# A nanobody against an ACT domain protein

The target is an amino acid-binding ACT domain-containing protein from Alteromonadaceae, possibly just one domain of it: MTHTINLIAQSRPETMERVLRVVRHRGFALNAVEMKNCDQSNTVNIQLTVSGERPISNLEHQLKKLYDVTELELNSALSQSAVAMNA

The starting binder is a nanobody (VHH): QVKLQESGGGLVQPGESLTLSCAVSVRSGRIFSMGWYRQAPGKQREMVASIGSRVGPKYLDSVKGRFTVSRDNTKNTVKLQMNSLKPEDTAIYYCNAFINSGNSIDQYWGQGTQVTVSS

In silico complex, binder last:
């Protein structure tokens, strides 16, 4: 099935290559990638669209272990419910 | 609008401790991650600690074991406990948050709080 993953990482020369290597190594096809740099903090926002029949949690777990990755989230559009929150 | 309010900076002696606190106010969207950056004079801003809901705390190598980041989701507050402070920790410390507004995740900063460790 198709999954969307949003992640925030420290921007280093090898960061995108390592992210894509994990996607390939875990057996997911890459359907799309979007990248947006945040120059003030040397961070990058990456949105991955991937497909595969393996459990997405295997990919999520490995992406979380990358030392540059500070947060990630699966697209809640595939979940049962999403709630908008006020602060 | 997103507002970040820092507190807890100050002047201390080497070996002492400080606790920084940041309250994050979000009218629309949700907090994706929070953290702390610092900038010393003449240096680039660097990440000190980050904490997300799905990824646990990450730290700058030079502060591991001395600093602890924590998050109170009920108050949308992030704290940085800084122990065993050293002169090289002297910097302006900035609260940072990434906010997911639905279609984008954008970064927001506090005003900064000065931490000075006298040598």
């Amino acid at each position: 099935m198709t999954h969307t993953i949003n992640l925030i990482a420290q921007s280093r020369p090898e960061t995108m290559e390592r992210v894509l290597r994990v996607v390939r190594h875990r057996g997911f096809a890459l359907n799309a990638v979007e990248m947006k740099n945040c120059d003030q903090s040397n961070t990058v926002n990456i949105q991955l669209t991937v497909s595969g029949e393996r459990p997405i949690s295997n990919l999520e777990h490995q992406l979380k272990k990358l030392y540059d990755v500070t947060e990630l989230e699966l697209n809640s559009a595939l979940s049962q419910s999403a709630v908008a929150m006020n602060a | 609008q997103v507002k970040l309010q820092e507190s807890g900076g100050g002047l201390v002696q080497p070996g002492e401790s400080l606790t920084l606190s940041c309250a994050v106010s979000v009218r629309s969207g949700r907090i994706f991650s929070m953290g702390w950056y610092r900038q010393a004079p003449g240096k680039q801003r660097e990440m000190v600690a980050s904490i997300g809901s799905r990824v646990g705390p990450k730290y700058l190598d030079s502060v591991k074991g001395r600093f602890t980041v924590s998050r109170d989701n009920t108050k949308n507050t992030v704290k940085l406990q800084m122990n065993s402070l050293k002169p090289e920790d002297t910097a302006i410390y900035y609260c940072n948050a990434f906010i997911n507004s639905g279609n984008s995740i954008d970064q927001y900063w506090g005003q900064g709080t000065q931490v000075t460790v006298s040598s």

The site covers target strand residues N6, I8, Q10, K36, C38, T43, N45 and T70 to E73. Helices contribute Q40, S41, E60 and K64, and loops add L66, Y67 and V69. Residues are numbered sequentially along each chain, without an antibody numbering scheme, and mutations are always in the binder.

Every structure and effect here is a prediction, with no binding measurements behind it. Each mutant is built on the best design so far and compared with it, beginning with the starting nanobody.

## CDR3 and CDR1 at the target's strands

The first mutant is F98->T, in CDR3, where the phenylalanine lies against target I8 and T43. It underperforms in silico and is set aside. Threonine still reaches I8 but not T43, and binder Y37 loses its hydrogen bond to target Q10. A small polar side chain probably covers too little of this surface.

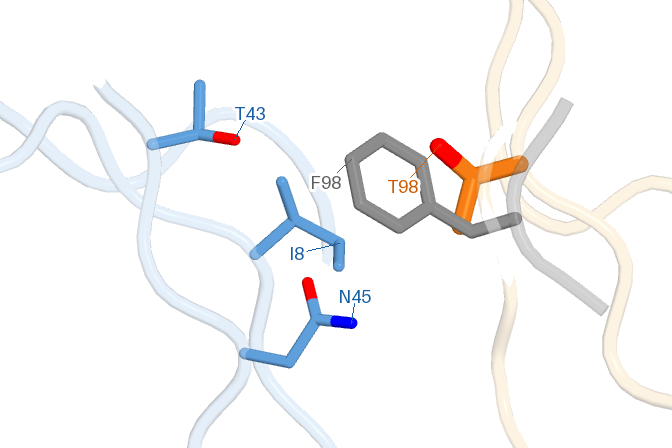
F98->T beside target I8, T43 and N45, with the old side chain in gray, the new one in orange and target residues in blue. Dashes in these pictures mark polar contacts in a single prediction; a bond that most other predictions lack is treated as absent in the text.

G29->D changes a CDR1 glycine that has no lasting contact with the target. The mutation is predicted to be harmful and is dropped. Aspartate makes no steady contact either, but neighboring binder R30 loses its salt bridge to target E73, and the bond from binder Y37 to target Q10 goes too. The loop may need glycine's flexibility, or the new negative charge may compete for R30.

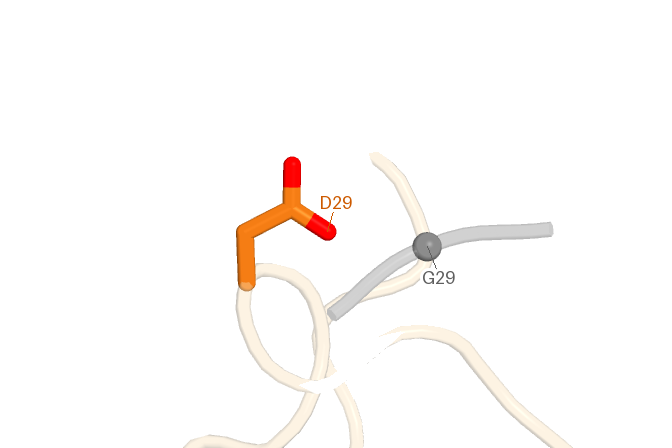
G29->D, with the old binder laid onto the new pose and no target residue near enough to draw.

F98->L puts leucine in place of the ring that rests on target I8 and T43. This mutant is predicted to bind much worse, so F98 stays. The model finds no reliable binding arrangement, leaving no new contacts to read. Since leucine is also hydrophobic, the size or flat shape of the ring may matter.

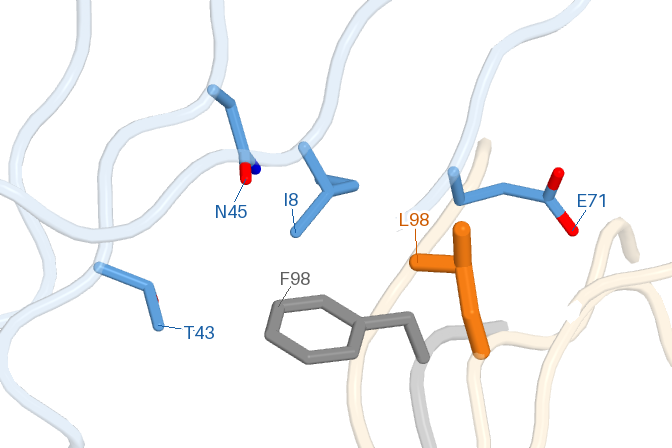
F98->L with target I8, T43, N45 and E71.

## CDR2 at the target loop, and CDR3 over I8

The next mutant combines R27->Y and K58->E. R27, in CDR1, has no steady target contact, while K58, in CDR2, hydrogen-bonds to the backbone of target L66 and V69. The pair underperforms badly in silico and is discarded, with no trustworthy complex to inspect. Glutamate cannot donate hydrogen bonds to backbone carbonyls as lysine can, which makes it a plausible cause, but the two mutations are not separated.

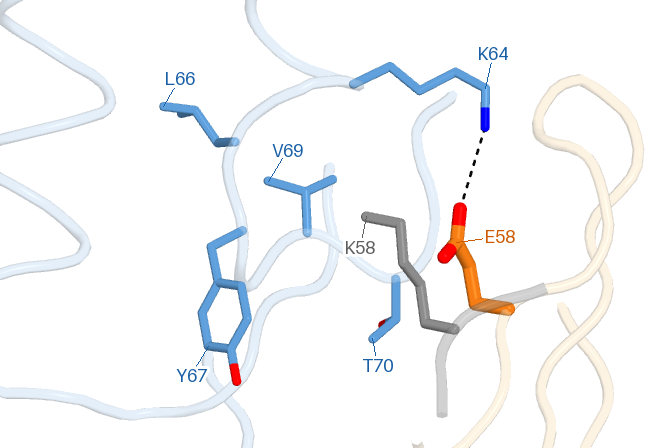
K58->E near target K64, L66, Y67, V69 and T70.

K58->R, on its own, replaces the same lysine and its bonds to the target L66 and V69 backbone. It is predicted to bind better and becomes the best design so far. Arginine bonds to the backbone of target K64 and V69 and leans on T70. Its longer reach and broad array of hydrogen-bond donors probably suit this stretch of backbone. The gain comes even though binder Y37 lets go of target Q10 and binder V55 of target K64.

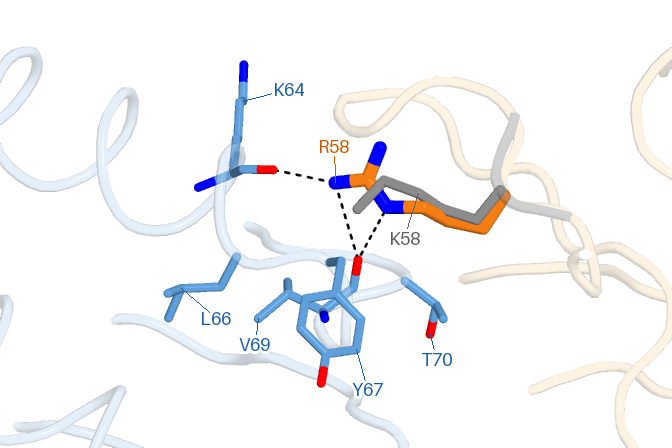
K58->R near target K64, L66, Y67, V69 and T70.

With R58 in place, F98->E swaps the ring, which now rests on target I8, for a carboxylate. The change is predicted to be very harmful and is not kept. No dependable complex emerges. A likely reason is the cost of holding a charge, partly out of water, against a nonpolar isoleucine.

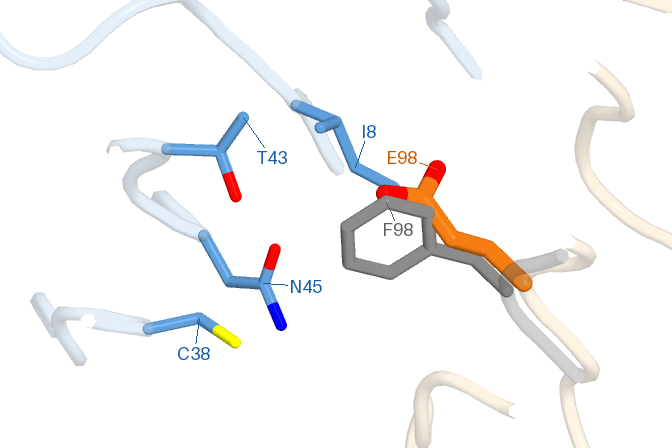
F98->E with target I8, C38, T43 and N45.

## CDR2 along the target's T70 and E71

G52->S and V55->S are made together in CDR2. G52 only grazes target T70 and E71, whereas V55 sits against both and makes a backbone hydrogen bond to E71. Predicted binding is far worse, and the pair is rejected. The model cannot place the binder with confidence, and this mutant alone cannot say which serine is responsible.

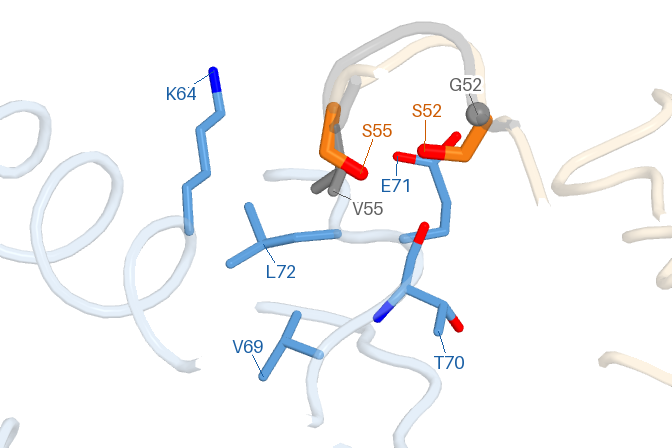
G52->S and V55->S, with the mutant laid onto the earlier design's pose beside target K64 and V69 to L72.

Another mutant pairs F32->Y with R58->Y. F32, in CDR1, spreads across target N6, I8, E71, L72 and E73. R58 bonds to the target K64 and V69 backbone and touches T70. This mutant underperforms by a wide margin in silico, so neither tyrosine is kept. Its binding mode is uncertain. An added hydroxyl could crowd position 32, and position 58 loses its charged donor group, but the effects cannot be told apart.

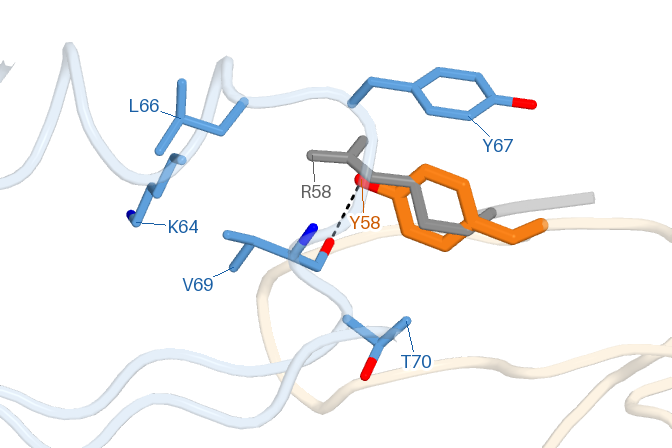
R58->Y near target K64, L66, Y67, V69 and T70.

V55->S now comes alone, removing the valine that lies on target T70 and E71. It is predicted to be strongly harmful and is dropped. Again there is no credible bound structure. Valine's branched, nonpolar side chain probably supplies packing and favors an extended backbone, both of which serine does less well.

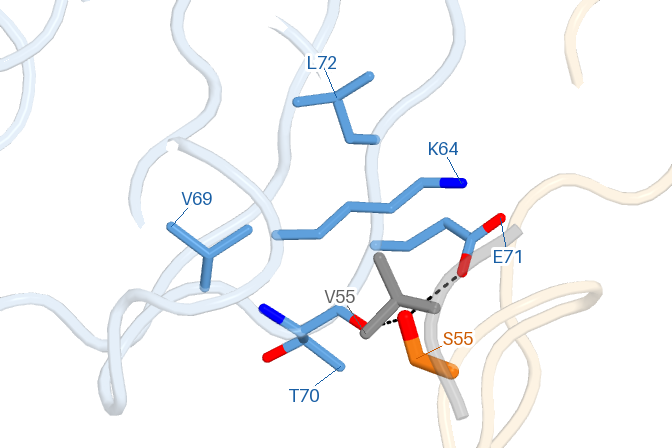
V55->S with target K64, V69, T70, E71 and L72.

G52->S alone adds a side chain where glycine just brushes target T70 and E71. This mutant is also predicted to bind much worse, and glycine stays. The serine touches and hydrogen-bonds to target E71, but binder S53, R54 and V55 all lose their backbone hydrogen bonds to that residue. Even a small side chain seems to disturb the loop's close fit. A new hydrogen bond can cost more than it brings.

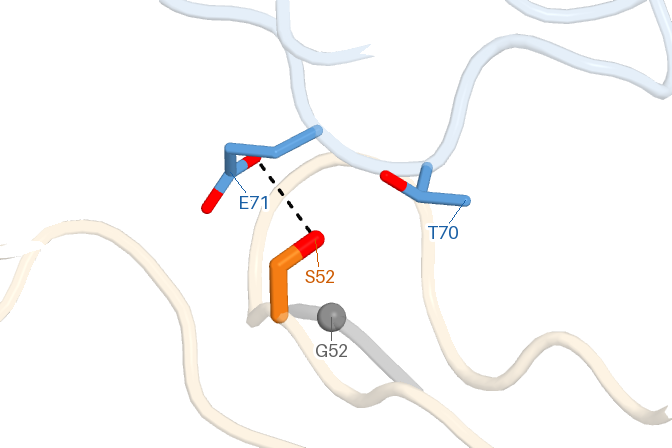
G52->S beside target T70 and E71.

## Positions 58 and 98, at the target loop and I8

R58->A trims away the side chain that bonds to the target K64 and V69 backbone and touches T70. In silico it underperforms severely, and R58 is retained. No convincing complex is found. Because alanine adds neither bulk nor charge, the result suggests that the arginine's own interactions help hold the binder in place.

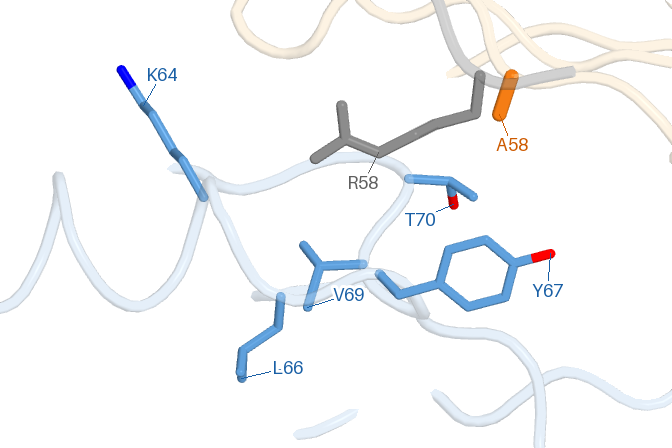
R58->A near target K64, L66, Y67, V69 and T70.

F98->L is tried again, this time in the design carrying R58, where the ring contacts target I8. The mutation is predicted to be very harmful here too, and is discarded. Leucine does touch I8, but binder M47 leaves target Q10, binder S50 leaves target T70, and binder I105 loses its backbone bond to target N45. The ring may help set how the whole nanobody sits on the strands.

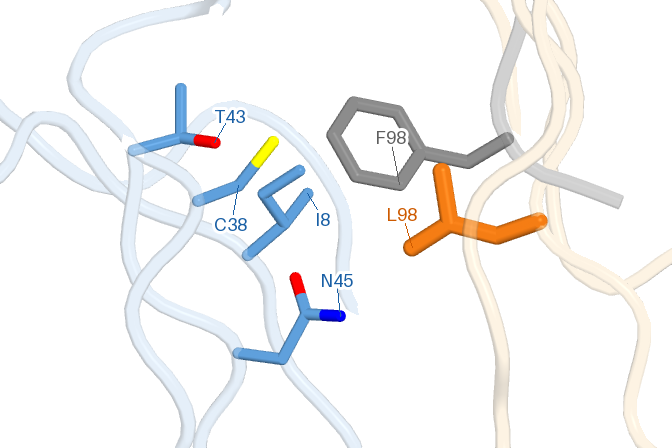
F98->L with target I8, C38, T43 and N45.

## CDR3 beside the target's C38 and S41

Q107->H replaces a CDR3 glutamine that hydrogen-bonds to target S41. The mutant is predicted to bind worse and is left behind. Histidine settles against target C38 without the S41 bond, and binder R54 slips off target E73. The stiffer ring may be unable to aim a polar atom at the serine.

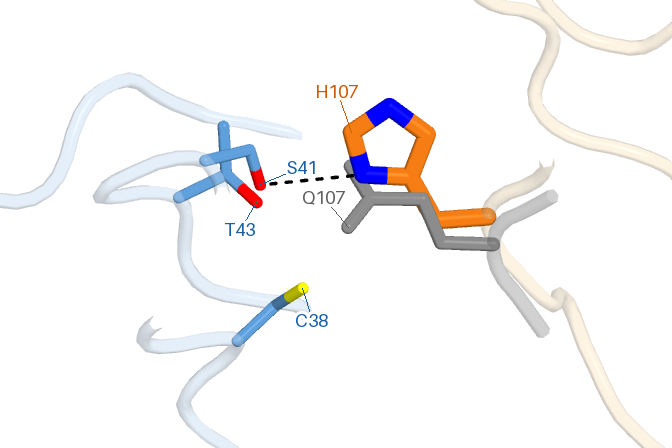
Q107->H with target C38, S41 and T43.

Q107->E gives the same S41 partner a negative charge with little change of shape. It outperforms the best design so far in silico and takes its place. Glutamate keeps the bond to target S41 and also touches C38. The salt bridge from binder D106 to target K36 returns, as does the contact of binder V55 with target K64. A carboxylate is a good acceptor for a serine hydroxyl, which may explain the gain.

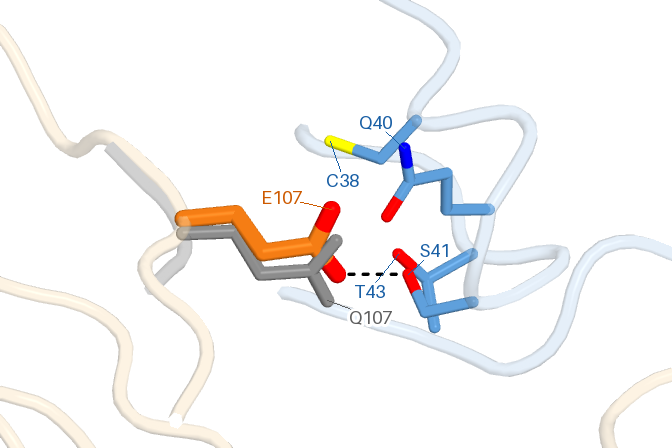
Q107->E with target C38, Q40, S41 and T43.

## CDR2 and CDR1 at the target's acidic residues

R54->D reverses a charge in CDR2. The arginine forms a salt bridge with target E60, makes backbone hydrogen bonds with K64 and E71, and touches E73, though it also lies near the positive charge of K64. The reversal is predicted to be harmful and is not adopted. Aspartate keeps the backbone bond to target E71 but loses the salt bridge and sits close to both E60 and E71. Repulsion from these glutamates probably outweighs any relief near the lysine.

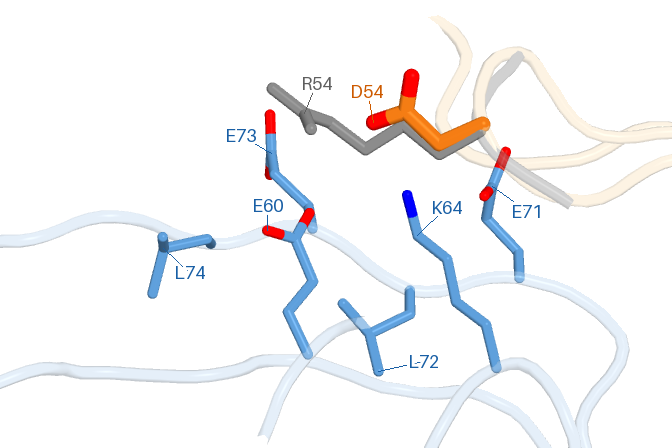
R54->D among target E60, K64 and E71 to L74.

S53->N and V55->A come together. S53 hydrogen-bonds to target E71, partly through backbone, while V55 touches target K64, T70 and E71 and has its own backbone bond to E71. The double mutant underperforms in silico and is set aside. Asparagine scarcely reaches E71, and alanine keeps only the backbone bond. Binder S33, M47 and S50 also lose contacts. Lost valine packing would fit the V55->S result, but the asparagine may contribute too.

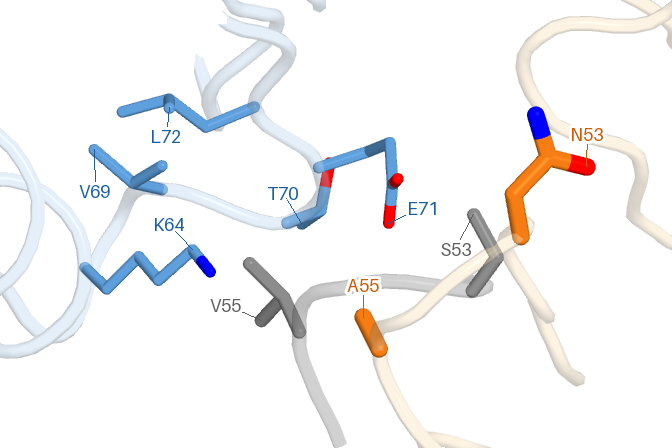
S53->N and V55->A beside target K64 and V69 to L72.

F32->L is combined with S53->R. The phenylalanine covers target N6, I8, E71, L72 and E73, and the serine hydrogen-bonds to E71. This mutant is predicted to bind better, and both mutations are carried forward. Leucine keeps a smaller footprint on target I8, E71 and E73, while R53 holds only a backbone bond to E71. Binder S33 gains a backbone bond to target E71 and binder R58 one to target L66, although binder V55 loses its bond to E71.

A smaller residue 32 may let CDR1 settle closer, and an extra positive charge may suit the acidic surroundings, though R53 forms no salt bridge. Neither mutation is tested alone, so the credit belongs to the pair.

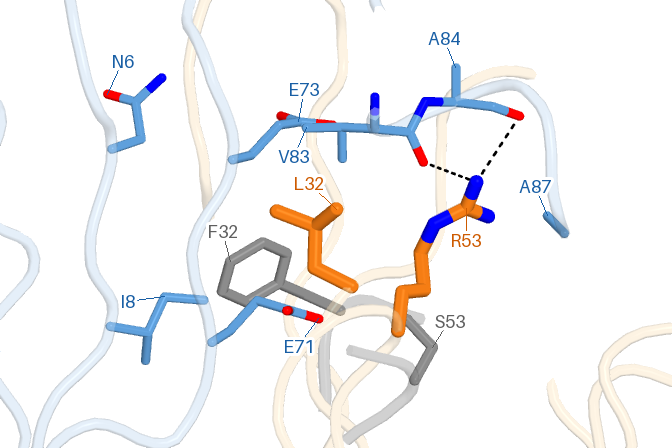
F32->L and S53->R with target N6, I8, E71, E73, V83, A84 and A87.

## Binder contacts with the target's strands and loop

L32->F and R58->K restore two starting residues. L32 lies on target I8, E71 and E73, and R58 now bonds to the backbone of target K64, L66, Y67 and V69 while resting on Y67. Together the reversions are predicted to be harmful, so L32 and R58 remain. Phenylalanine recovers its wider footprint, but lysine bonds only to the Y67 and V69 backbone. Binder S33 and Y59 lose their backbone bonds to target E71 and Y67, respectively. This agrees with the earlier preference for arginine at 58, without isolating the role of position 32.

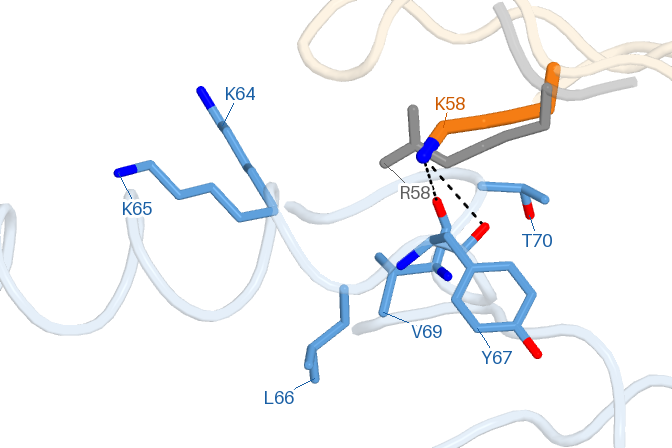
R58->K near target K64, K65, L66, Y67, V69 and T70.

R53->I is paired with F98->E. R53 has a backbone bond to target E71, and F98 lies on target I8 and T43. The mutant is predicted to bind far worse and is rejected. Isoleucine keeps the backbone bond, and glutamate touches I8 and hydrogen-bonds to T43, but binder L32 and S33 come away from target E71. F98->E was very harmful alone in an earlier design, making it the likelier cause, though I53 may share the blame.

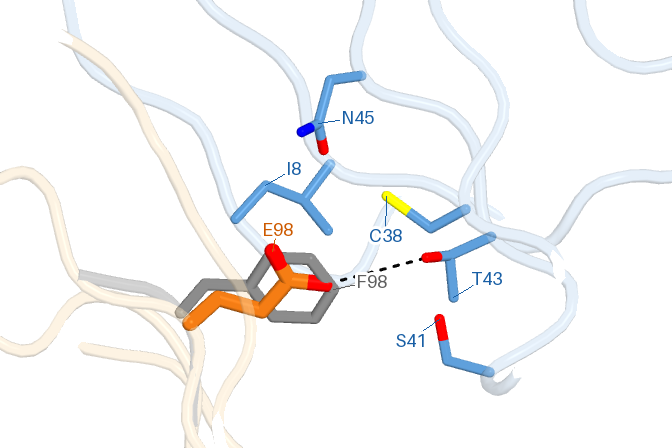
F98->E with target I8, C38, S41, T43 and N45.

## What the target wants from a binder

The best design overall carries F32->L, S53->R, K58->R and Q107->E. It is predicted to bind far better than the starting nanobody, with a confidently modelled interface.

Its sequence is: QVKLQESGGGLVQPGESLTLSCAVSVRSGRILSMGWYRQAPGKQREMVASIGRRVGPRYLDSVKGRFTVSRDNTKNTVKLQMNSLKPEDTAIYYCNAFINSGNSIDEYWGQGTQVTVSS

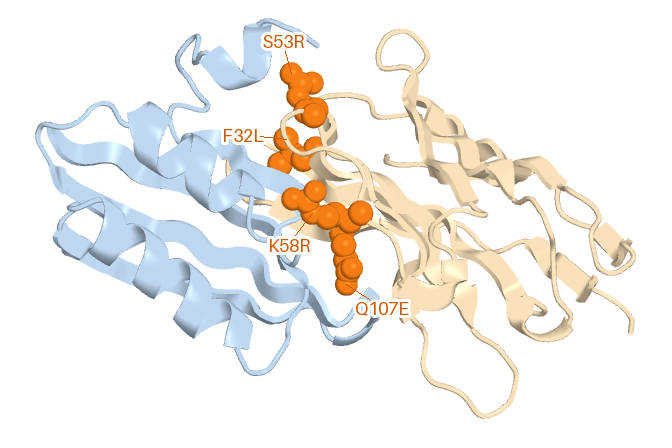
The whole final complex, with the target in pale blue, the binder in pale orange and the side chains that differ from the start as orange spheres.

The predictions favor a CDR2 that fits closely along target T70 and E71, with glycine at binder position 52 and valine at 55. They favor arginine at 54, facing target E60, and at 58, where it bonds to the backbone between target K64 and V69. Leucine at 32 and arginine at 53 are favored as a pair.

In CDR3, the predictions favor phenylalanine at 98, over target I8 and T43, and glutamate at 107, beside target C38 and S41. The modelled interface also has salt bridges from binder R30 to target E73 and from binder D106 to target K36, though neither binder residue is mutated here.

The changes to avoid, by these predictions, are smaller or charged replacements for F98, serine at 52 or 55, alanine at 58, aspartate at 29 or 54, and histidine at 107. Charge appears to help or hurt according to its neighbors, and a new contact is worth little if it disturbs the backbone hydrogen bonds around it.